User: The target is a bacterial DUF4259 domain-containing protein.

Target sequence: MGAWDYGIFDDDTAYDFTDEIKTDAKTFFKSSFESAINSDYLEYDECHMVTVSAAYLDNYLNGTKYRTDSEEEKDESNVNMFSKLNLDLKLDDLKEPAIKALDIVISEKSELNELWSDNEELYPKWKRNLEELISRLK

Starting minibinder: MSELERVAERAYRLAFRLPRRERARLSERDFYALKAFFRLWLYHRKVRRYGRYSPSAQRAFLKFVYKLRKGGLTVDEAARYVRRLAR

Structure prediction before any mutation:
């Protein structure tokens, strides 16, 4: 694990939630955002629950494609296949919670932000990438 | 700081700085060794913050064990892989 680049799916942890998303995507996204909003400090894995959920939402609502590092061209739970495979979801009500949760991920309350801030070269790119995601979800 | 904790520290530093081109050259076992020891680094961080018996620390340790198993690695094998990568 760790991350090998600044993208959301350039991190091993980003692939830990595939089963939960496949089982009930909306519930997973909603609980991920709500947990972040209600936490005093957002831990590493919970930060990834937010960024991953927001990326799936962005794919669903906007068609955005994400660089993924593998494998899963055949994987039905790949973020880039999500909108094709989930035609009847109603996710518009998750935009506002997603934006609030993402603001927390890039804040001082976030373990992921803390760890990325140690990398002077990539931290601005990581942060900008998430700010652009927030902008797309508005 | 124990020897395993030192290896975990190296894994953390490497995991956030490994260029995509170099990552593509890692064997699957090298990659799982790096993954496992990053989880061990998170474990030590959770122990310092919340205590050894906290749910957060226990979950991080279980992920360390899981990554070793997925890679088919003993702790010692994984440690040797991480040391080699951190040269």
């Amino acid at each position: 694990m760790g991350a090998w680049d600044y993208g959301i799916f350039d991190d091993d942890t980003a692939y830990d939630f595939t089963d939960e998303i496949k089982t009930d995507a909306k519930t997973f996204f909603k609980s991920s955002f709500e947990s972040a909003i209600n936490s005093d400090y957002l831990e590493y894995d919970e930060c990834h629950m937010v960024t991953v959920s927001a990326a799936y939402l962005d794919n669903y609502l906007n068609g955005t494609k994400y660089r993924t590092d593998s494998e899963e061209e055949k994987d039905e739970s790949n973020v880039n296949m999500f909108s094709k495979l989930n035609l009847d979801l109603k996710l518009d009500d998750l935009k506002e919670p997603a934006i609030k949760a993402l603001d927390i991920v890039i804040s001082e309350k976030s373990e992921l932000n803390e760890l990325w801030s140690d990398n002077e070269e990539l931290y601005p790119k990581w942060k900008r990438n998430l700010e652009e995601l927030i902008s797309r979800l508005k | 700081m124990s020897e395993l904790e030192r290896v975990a520290e190296r894994a953390y530093r490497l995991a956030f700085r490994l260029p995509r081109r170099e990552r593509a050259r890692l064997s699957e076992r090298d990659f799982y060794a790096l993954k496992a020891f990053f989880r061990l680094w998170l474990y030590h961080r959770k122990v310092r913050r919340y205590g050894r018996y906290s749910p957060s620390a226990q979950r991080a340790f279980l992920k360390f064990v899981y990554k070793l198993r997925k890679g088919g690695l003993t702790v010692d094998e994984a440690a040797r892989y991480v040391r080699r990568l951190a040269r």

All structures and outcomes here are computed predictions, with no binding measurements behind them.

What do the binder mutations p.Ala15Tyr and p.Phe31Gln do?

Reply: Binder Ala15 rests against target Gly2 and shares a backbone hydrogen bond with Ala3, while binder Phe31 lies on target Trp4. Predicted affinity rises, making this mutant the running best. Tyr15 keeps alanine's contacts and adds hydrogen bonds to target Asp11 and Thr13, and Gln31 meets target Met1. Tyrosine's longer reach and hydroxyl may help, but neither mutation is tested alone.

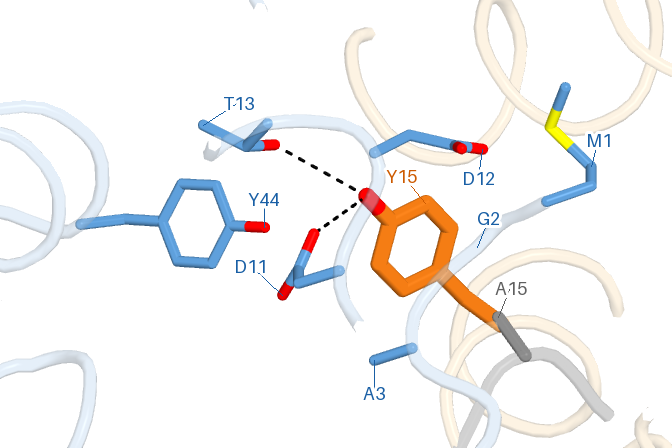
Binder p.Ala15Tyr near target Gly2, Ala3, Asp11 and Thr13, with the old side chain gray, the new one orange and target residues blue. Each close-up shows one of several predicted models, with close polar atoms joined by dashes; only those that persist from model to model count as bonds in the text.

User: What about p.Arg59Lys, p.Ala60Gln and p.Lys67His?

Reply: Binder Arg59 grazes target Glu43, Ala60 has no lasting partner, and Lys67 forms a salt bridge with target Asp16. The mutant is predicted to bind more tightly and becomes the running best. His67 gives up the bridge, but Lys59 pairs with target Asp45 and Glu46, and Gln60 hydrogen-bonds to that same aspartate. Together, a positive charge and an amide plausibly suit this acidic patch.

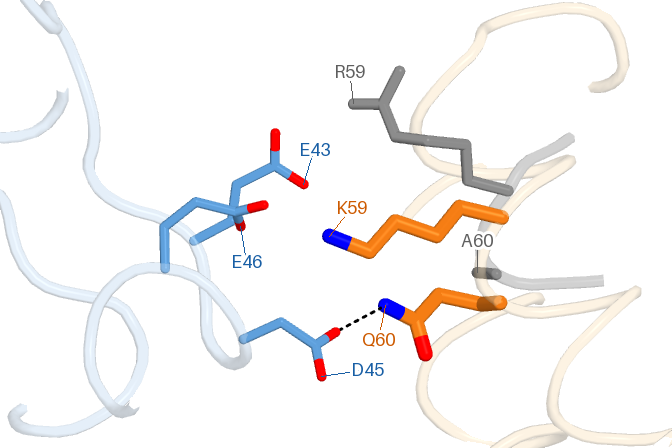
Binder p.Arg59Lys and p.Ala60Gln beside target Glu43, Asp45 and Glu46.

User: And p.Phe16Glu, p.Arg23Lys and p.Lys35Arg?

Reply: Binder Phe16 sits against target Leu115 and Trp116, Arg23 is unengaged, and Lys35 pairs with target Asp12. Predicted affinity is about the same, so the running best stands. Glu16 leaves the hydrophobic patch for target Met1, Arg35 keeps the salt bridge, and Lys23 reaches target Trp4, Asp12 and Asp69. These gains may offset the lost packing.

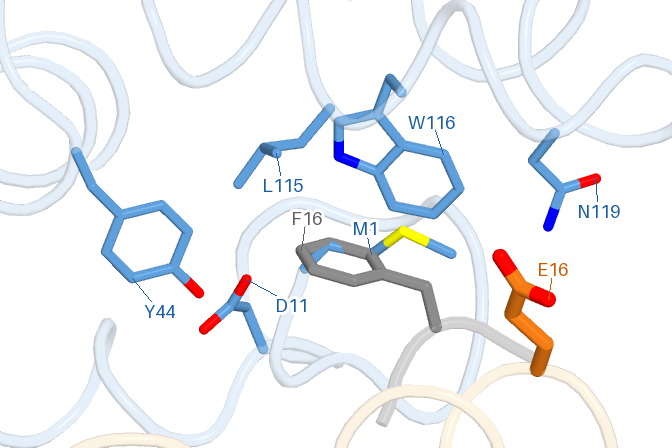
Binder p.Phe16Glu with target Met1, Leu115 and Trp116.

User: What happens with p.Arg13His and p.Arg17His?

Reply: Binder Arg13 has no regular partner, and Arg17 hydrogen-bonds to the backbone of target Asp118. The pair is computed to be roughly neutral and is not kept. His13 stays free, while His17 leans on target Asn119, perhaps replacing one modest contact with another.

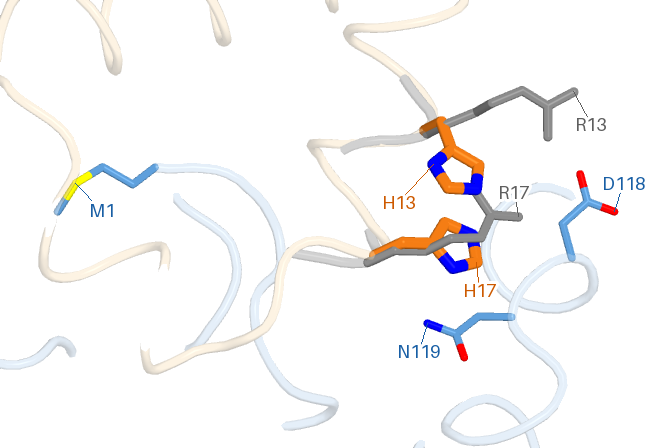
Binder p.Arg17His and p.Arg13His with target Asp118 and Asn119.

User: How do p.Phe16Lys, p.Lys35Tyr and p.Arg39Leu fare?

Reply: Binder Phe16 covers target Leu115 and Trp116, Lys35 pairs with target Asp12, and Arg39 bridges target Asp16 and Asp45. Predicted affinity hardly moves, and the running best stays. The binder settles differently, with Lys16 and Leu39 largely disengaged. Tyr35 hydrogen-bonds to target Thr13 and Asp16, which may compensate for the missing salt bridges.

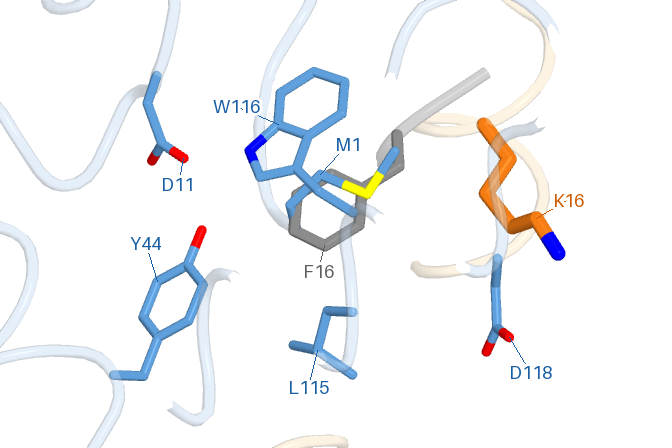
Binder p.Phe16Lys with target Leu115, Trp116 and Asp118.

User: What about p.Lys35Gln, p.Lys46Ile and p.Tyr50Ile?

Reply: Binder Lys35 pairs with target Asp12, and Lys46 with target Glu43 and Glu111, while Tyr50 skims target Tyr41 and Glu43. Predicted affinity falls sharply, so the mutant is dropped. Gln35 only brushes target Asp12, Ile46 lies against target Glu43, and Ile50 loses contact. Removing two positive charges from an acidic interface is a likely cost, though losing the tyrosine may also matter.

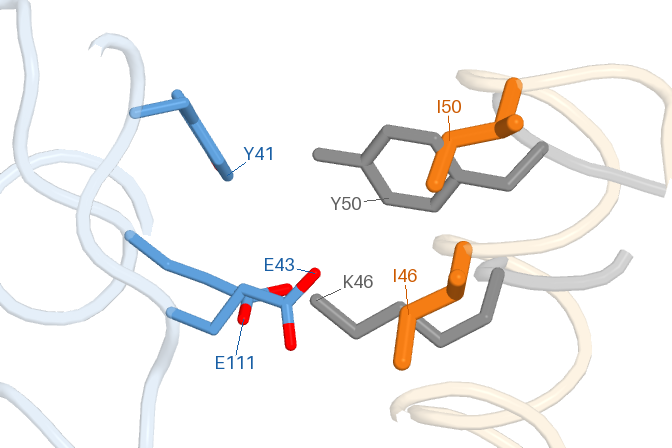
Binder p.Lys46Ile and p.Tyr50Ile near target Tyr41, Glu43 and Glu111.

User: And p.Arg17His with p.Val65Leu?

Reply: Binder Arg17 bonds to the backbone of target Asp118, and Val65 makes no lasting contact. Expected affinity is essentially unchanged, and neither mutation is carried forward. His17 again meets target Asn119 and Leu65 stays off the target, consistent with an even exchange of contacts.

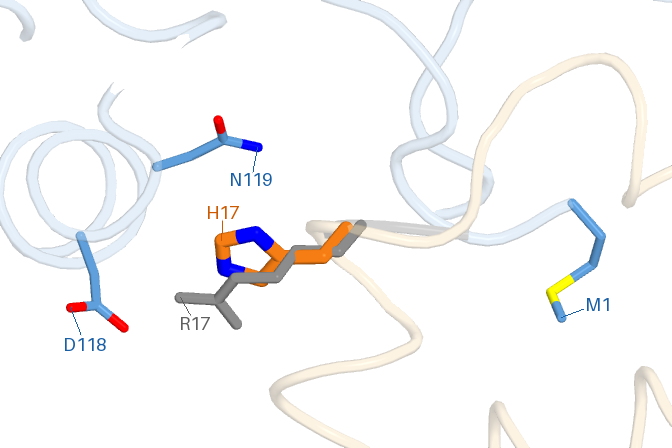
Binder p.Arg17His beside target Asp118 and Asn119.

User: What do p.Tyr12Met, p.Tyr32Glu and p.Lys46Ala do?

Reply: Binder Tyr12 lies on target Leu115, hydrogen-bonding to its backbone and to Asp118. Binder Tyr32 is unengaged, and Lys46 bridges target Glu43 and Glu111. The mutant is predicted to bind about as tightly as the running best, which stays. Met12 preserves the nonpolar contact without the hydrogen bonds, while Glu32 and Ala46 have no partners. The Lys46 bridges thus seem dispensable in this setting.

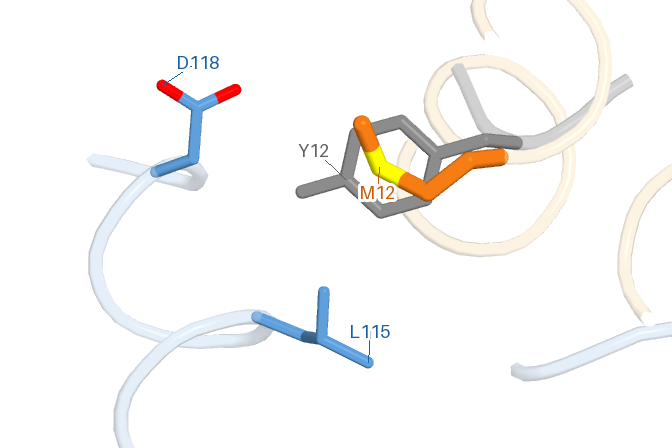
Binder p.Tyr12Met beside target Leu115 and Asp118.

User: How about p.Arg17His with p.Arg23Val?

Reply: Binder Arg17 bonds to the backbone of target Asp118, whereas Arg23 has no consistent contact. Predicted affinity holds level, so the pair is set aside. His17 touches target Asn119, and Val23 nestles against target Met1 and Trp4. Valine suits those nonpolar neighbors, but the added contact apparently brings little here.

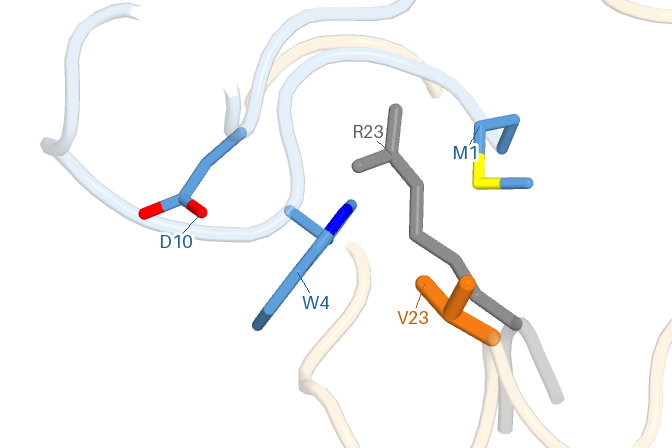
Binder p.Arg23Val near target Met1 and Trp4.

User: What comes of p.Tyr12Lys, p.Tyr15Ala and p.Lys46Ala?

Reply: Binder Tyr12 engages target Leu115 and Asp118, Tyr15 bonds to target Asp11, and Lys46 bridges target Glu43 and Glu111. The combination is computed to be about neutral and is not adopted. Lys12 stays on target Leu115 and forms a salt bridge with Asp118, Ala15 makes a backbone bond to target Ala3, and Ala46 is free. The new bridge, plus added contact between binder Phe16 and target Tyr44 and Leu112, may balance the losses.

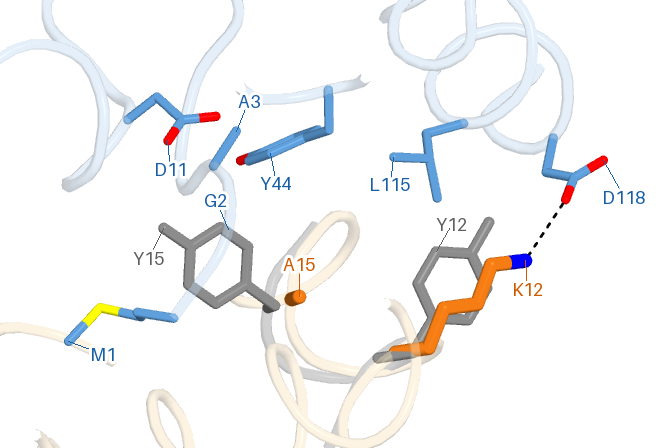
Binder p.Tyr15Ala and p.Tyr12Lys with target Ala3, Asp11, Leu115 and Asp118.

User: And p.Tyr12Arg with p.Arg49Leu?

Reply: Binder Tyr12 contacts target Leu115 and Asp118, and Arg49 rests on target Tyr41. Little change in affinity is expected, leaving the running best in place. Leu49 loses its partner, while Arg12 lies along target Leu115 and pairs with Asp118. Binder position 12 seems to accept various long side chains that can reach that leucine.

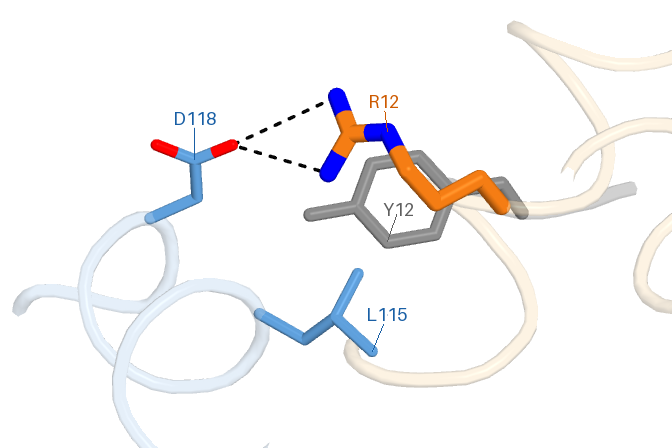
Binder p.Tyr12Arg beside target Leu115 and Asp118.

User: What about p.Arg39Tyr and p.Leu42Val?

Reply: Binder Arg39 bonds to target Thr13 and bridges Asp16 and Asp45, and both it and binder Leu42 touch target Tyr44. The pair is computed to be strongly unfavorable and is discarded. Tyr39 bonds to target Thr13 but cannot form the bridges. Val42 still meets target Tyr44, yet the binder moves and loses hydrogen bonds to target Leu115 and Asp118. Since an earlier mutant tolerates losing Arg39, the shorter, branched valine is a suspect, as is tyrosine's bulk.

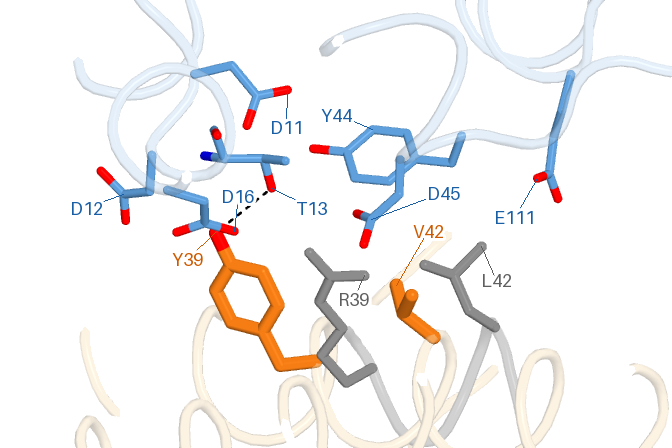
Binder p.Arg39Tyr and p.Leu42Val with target Thr13, Asp16, Tyr44 and Asp45.

User: How do p.Tyr15Glu, p.Arg20Trp and p.Leu42Ser fare?

Reply: Binder Tyr15 bonds to target Asp11, Arg20 lies on target Trp4, and Leu42 on target Tyr44. Predicted affinity is far lower, and the running best stands. Trp20 retains the tryptophan contact, but the binder is repositioned, with Ser42 detached and Glu15 close to target Asp118. Lost hydrophobic packing and repulsion between like charges could both contribute.

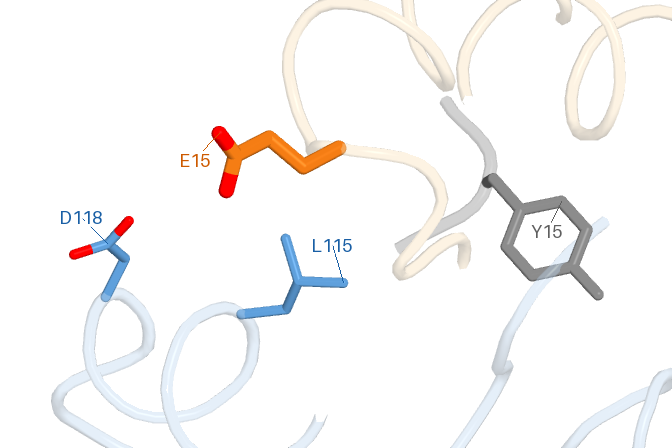
Binder p.Tyr15Glu near target Leu115 and Asp118, with the old binder overlaid on the new pose.

User: What happens with p.Arg23Val, p.Leu34Ile and p.Trp41His?

Reply: Binder Arg23 and Leu34 have no stable partners, while Trp41 sits on target Leu115. These mutations are expected to enhance affinity, and the mutant becomes the running best. Val23 and Ile34 both meet target Met1. His41 only grazes target Leu115, but binder Arg45 now reaches that leucine and Phe16 reaches target Leu112. Nonpolar packing around the methionine and the room freed by tryptophan may help. Val23 also appears in a neutral mutant, so it may not suffice alone.

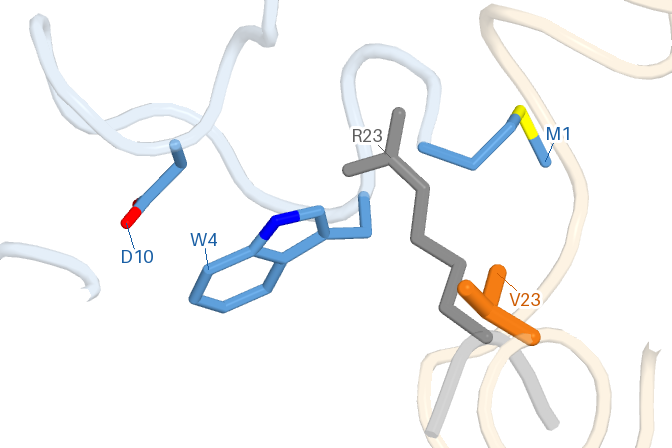
Binder p.Arg23Val with target Met1, Trp4 and Asp10.

User: And p.Tyr15Ala, p.Phe16Leu and p.Gln31Val?

Reply: Binder Tyr15 contacts target Gly2, Ala3 and Asp11, Phe16 fits among target Ala3, Leu112, Leu115 and Trp116, and Gln31 touches target Met1. The mutant is predicted to bind more weakly and is not kept. Ala15 touches only target Met1, Leu16 retains target Trp116 but loses both leucines, and Val31 skims target Trp4. The smaller side chains together probably fill this surface less well, although other mutants tolerate replacing either Tyr15 or Phe16.

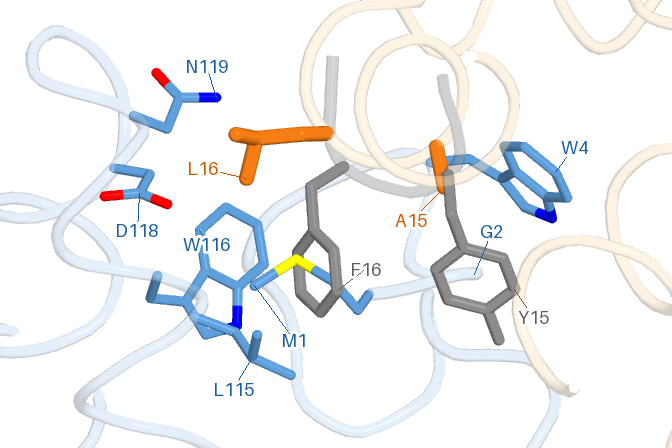
Binder p.Phe16Leu and p.Tyr15Ala with target Met1, Gly2, Leu115 and Trp116.

User: What do p.Phe16Trp and p.Tyr50Ile do?

Reply: Binder Phe16 occupies the patch around target Leu115 and Trp116, and Tyr50 lightly touches target Tyr41 and Glu43. Predicted affinity falls, so the running best is retained. Trp16 keeps the patch and adds target Tyr44, but loses a backbone hydrogen bond to target Asn119. Ile50 brushes target Glu43. The contacts do not clearly explain the result, though both mutants carrying p.Tyr50Ile are computed to be unfavorable.

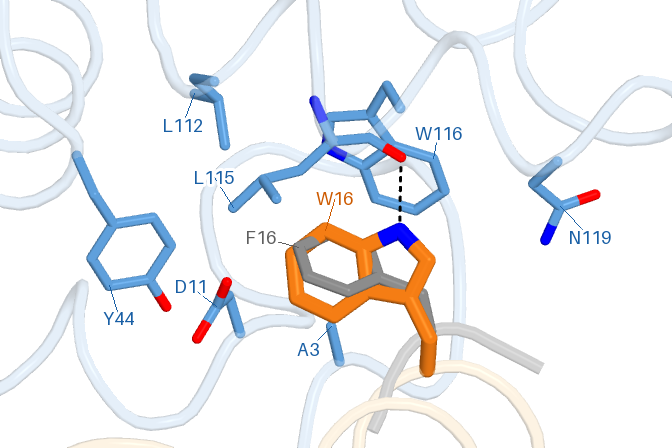
Binder p.Phe16Trp among target Tyr44, Leu112, Leu115, Trp116 and Asn119.

User: How about p.Phe38Ile with p.Leu42Val?

Reply: Binder Phe38 spans target Tyr44 and Leu115, and Leu42 presses on the same tyrosine. The pair is expected to reduce affinity greatly and is rejected. Val42 keeps its contact, but Ile38 scarcely reaches the tyrosine. The binder sits differently, with its Tyr12 moving to target Tyr44 and Glu111. Smaller side chains that branch near the backbone may be unable to support the original fit.

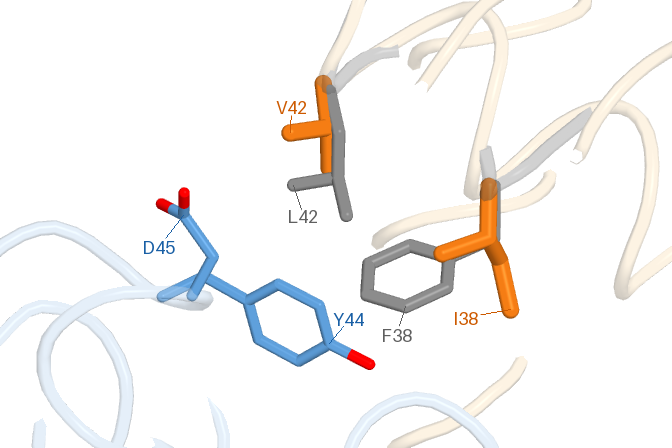
Binder p.Leu42Val and p.Phe38Ile near target Tyr44 and Asp45, with the old binder overlaid on the new pose.

User: What about p.Arg13Tyr and p.Arg17His?

Reply: Binder Arg13 is unengaged, and Arg17 bonds to the backbone of target Asp118. Predicted affinity stays about level, so neither mutation is kept. Tyr13 finds no partner, while His17 preserves the bond and touches target Asn119, which suggests it is an adequate substitute.

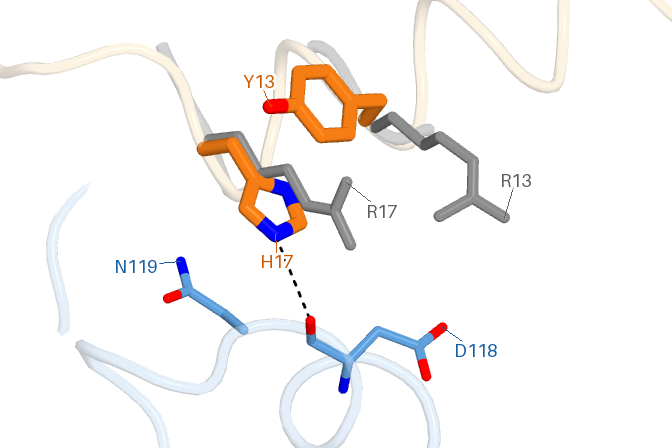
Binder p.Arg17His and p.Arg13Tyr with target Asp118 and Asn119.

User: Which design is best overall?

Reply: It carries p.Ala15Tyr, p.Arg23Val, p.Phe31Gln, p.Leu34Ile, p.Trp41His, p.Arg59Lys, p.Ala60Gln and p.Lys67His. Its predicted affinity is far higher than the starting design's, and its interface is modelled with confidence.

Final sequence: MSELERVAERAYRLYFRLPRREVARLSERDQYAIKAFFRLHLYHRKVRRYGRYSPSAQKQFLKFVYHLRKGGLTVDEAARYVRRLAR

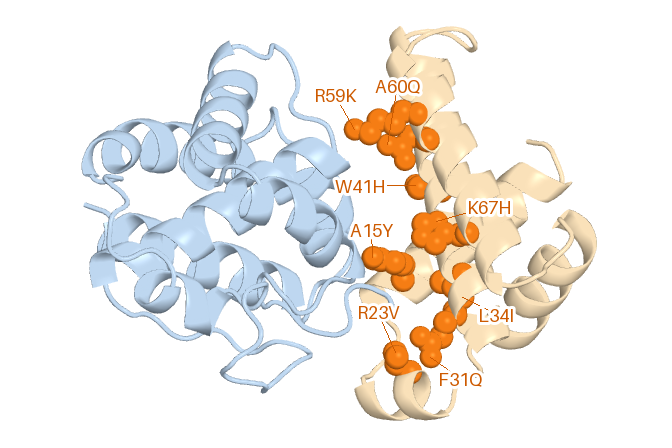
The whole final complex, with the target pale blue, the binder pale orange and side chains that differ from the start as orange spheres.

User: What does this target want from a binder?

Reply: The predictions favor a hydrophobic center bordered by positive and polar side chains, although every mutant combines mutations, so individual roles are inferred. Binder Phe38 and Leu42 cover target Tyr44, while Phe16 fills the patch at target Leu112, Leu115 and Trp116. Binder Tyr15 supplies a ring and hydroxyl for target Gly2, Ala3 and Asp11, and nonpolar Val23 and Ile34 join Gln31 around target Met1.

For the acidic border, the favored design pairs binder Lys35 with target Asp12, Arg39 with target Asp16 and Asp45, and Arg45 with target Glu111 and Glu114. Binder Lys59 and Gln60 add a charge and a hydrogen bond at target Asp45. Binder positions 12, 13 and 17 appear more permissive.

The predictions argue most consistently against shrinking binder Leu42, since every mutant that does so is computed to be strongly unfavorable. They also caution against shrinking Tyr15 and Phe16 together, neutralizing both Lys35 and Lys46, and placing an acid at binder position 15 or isoleucine at position 38 or 50.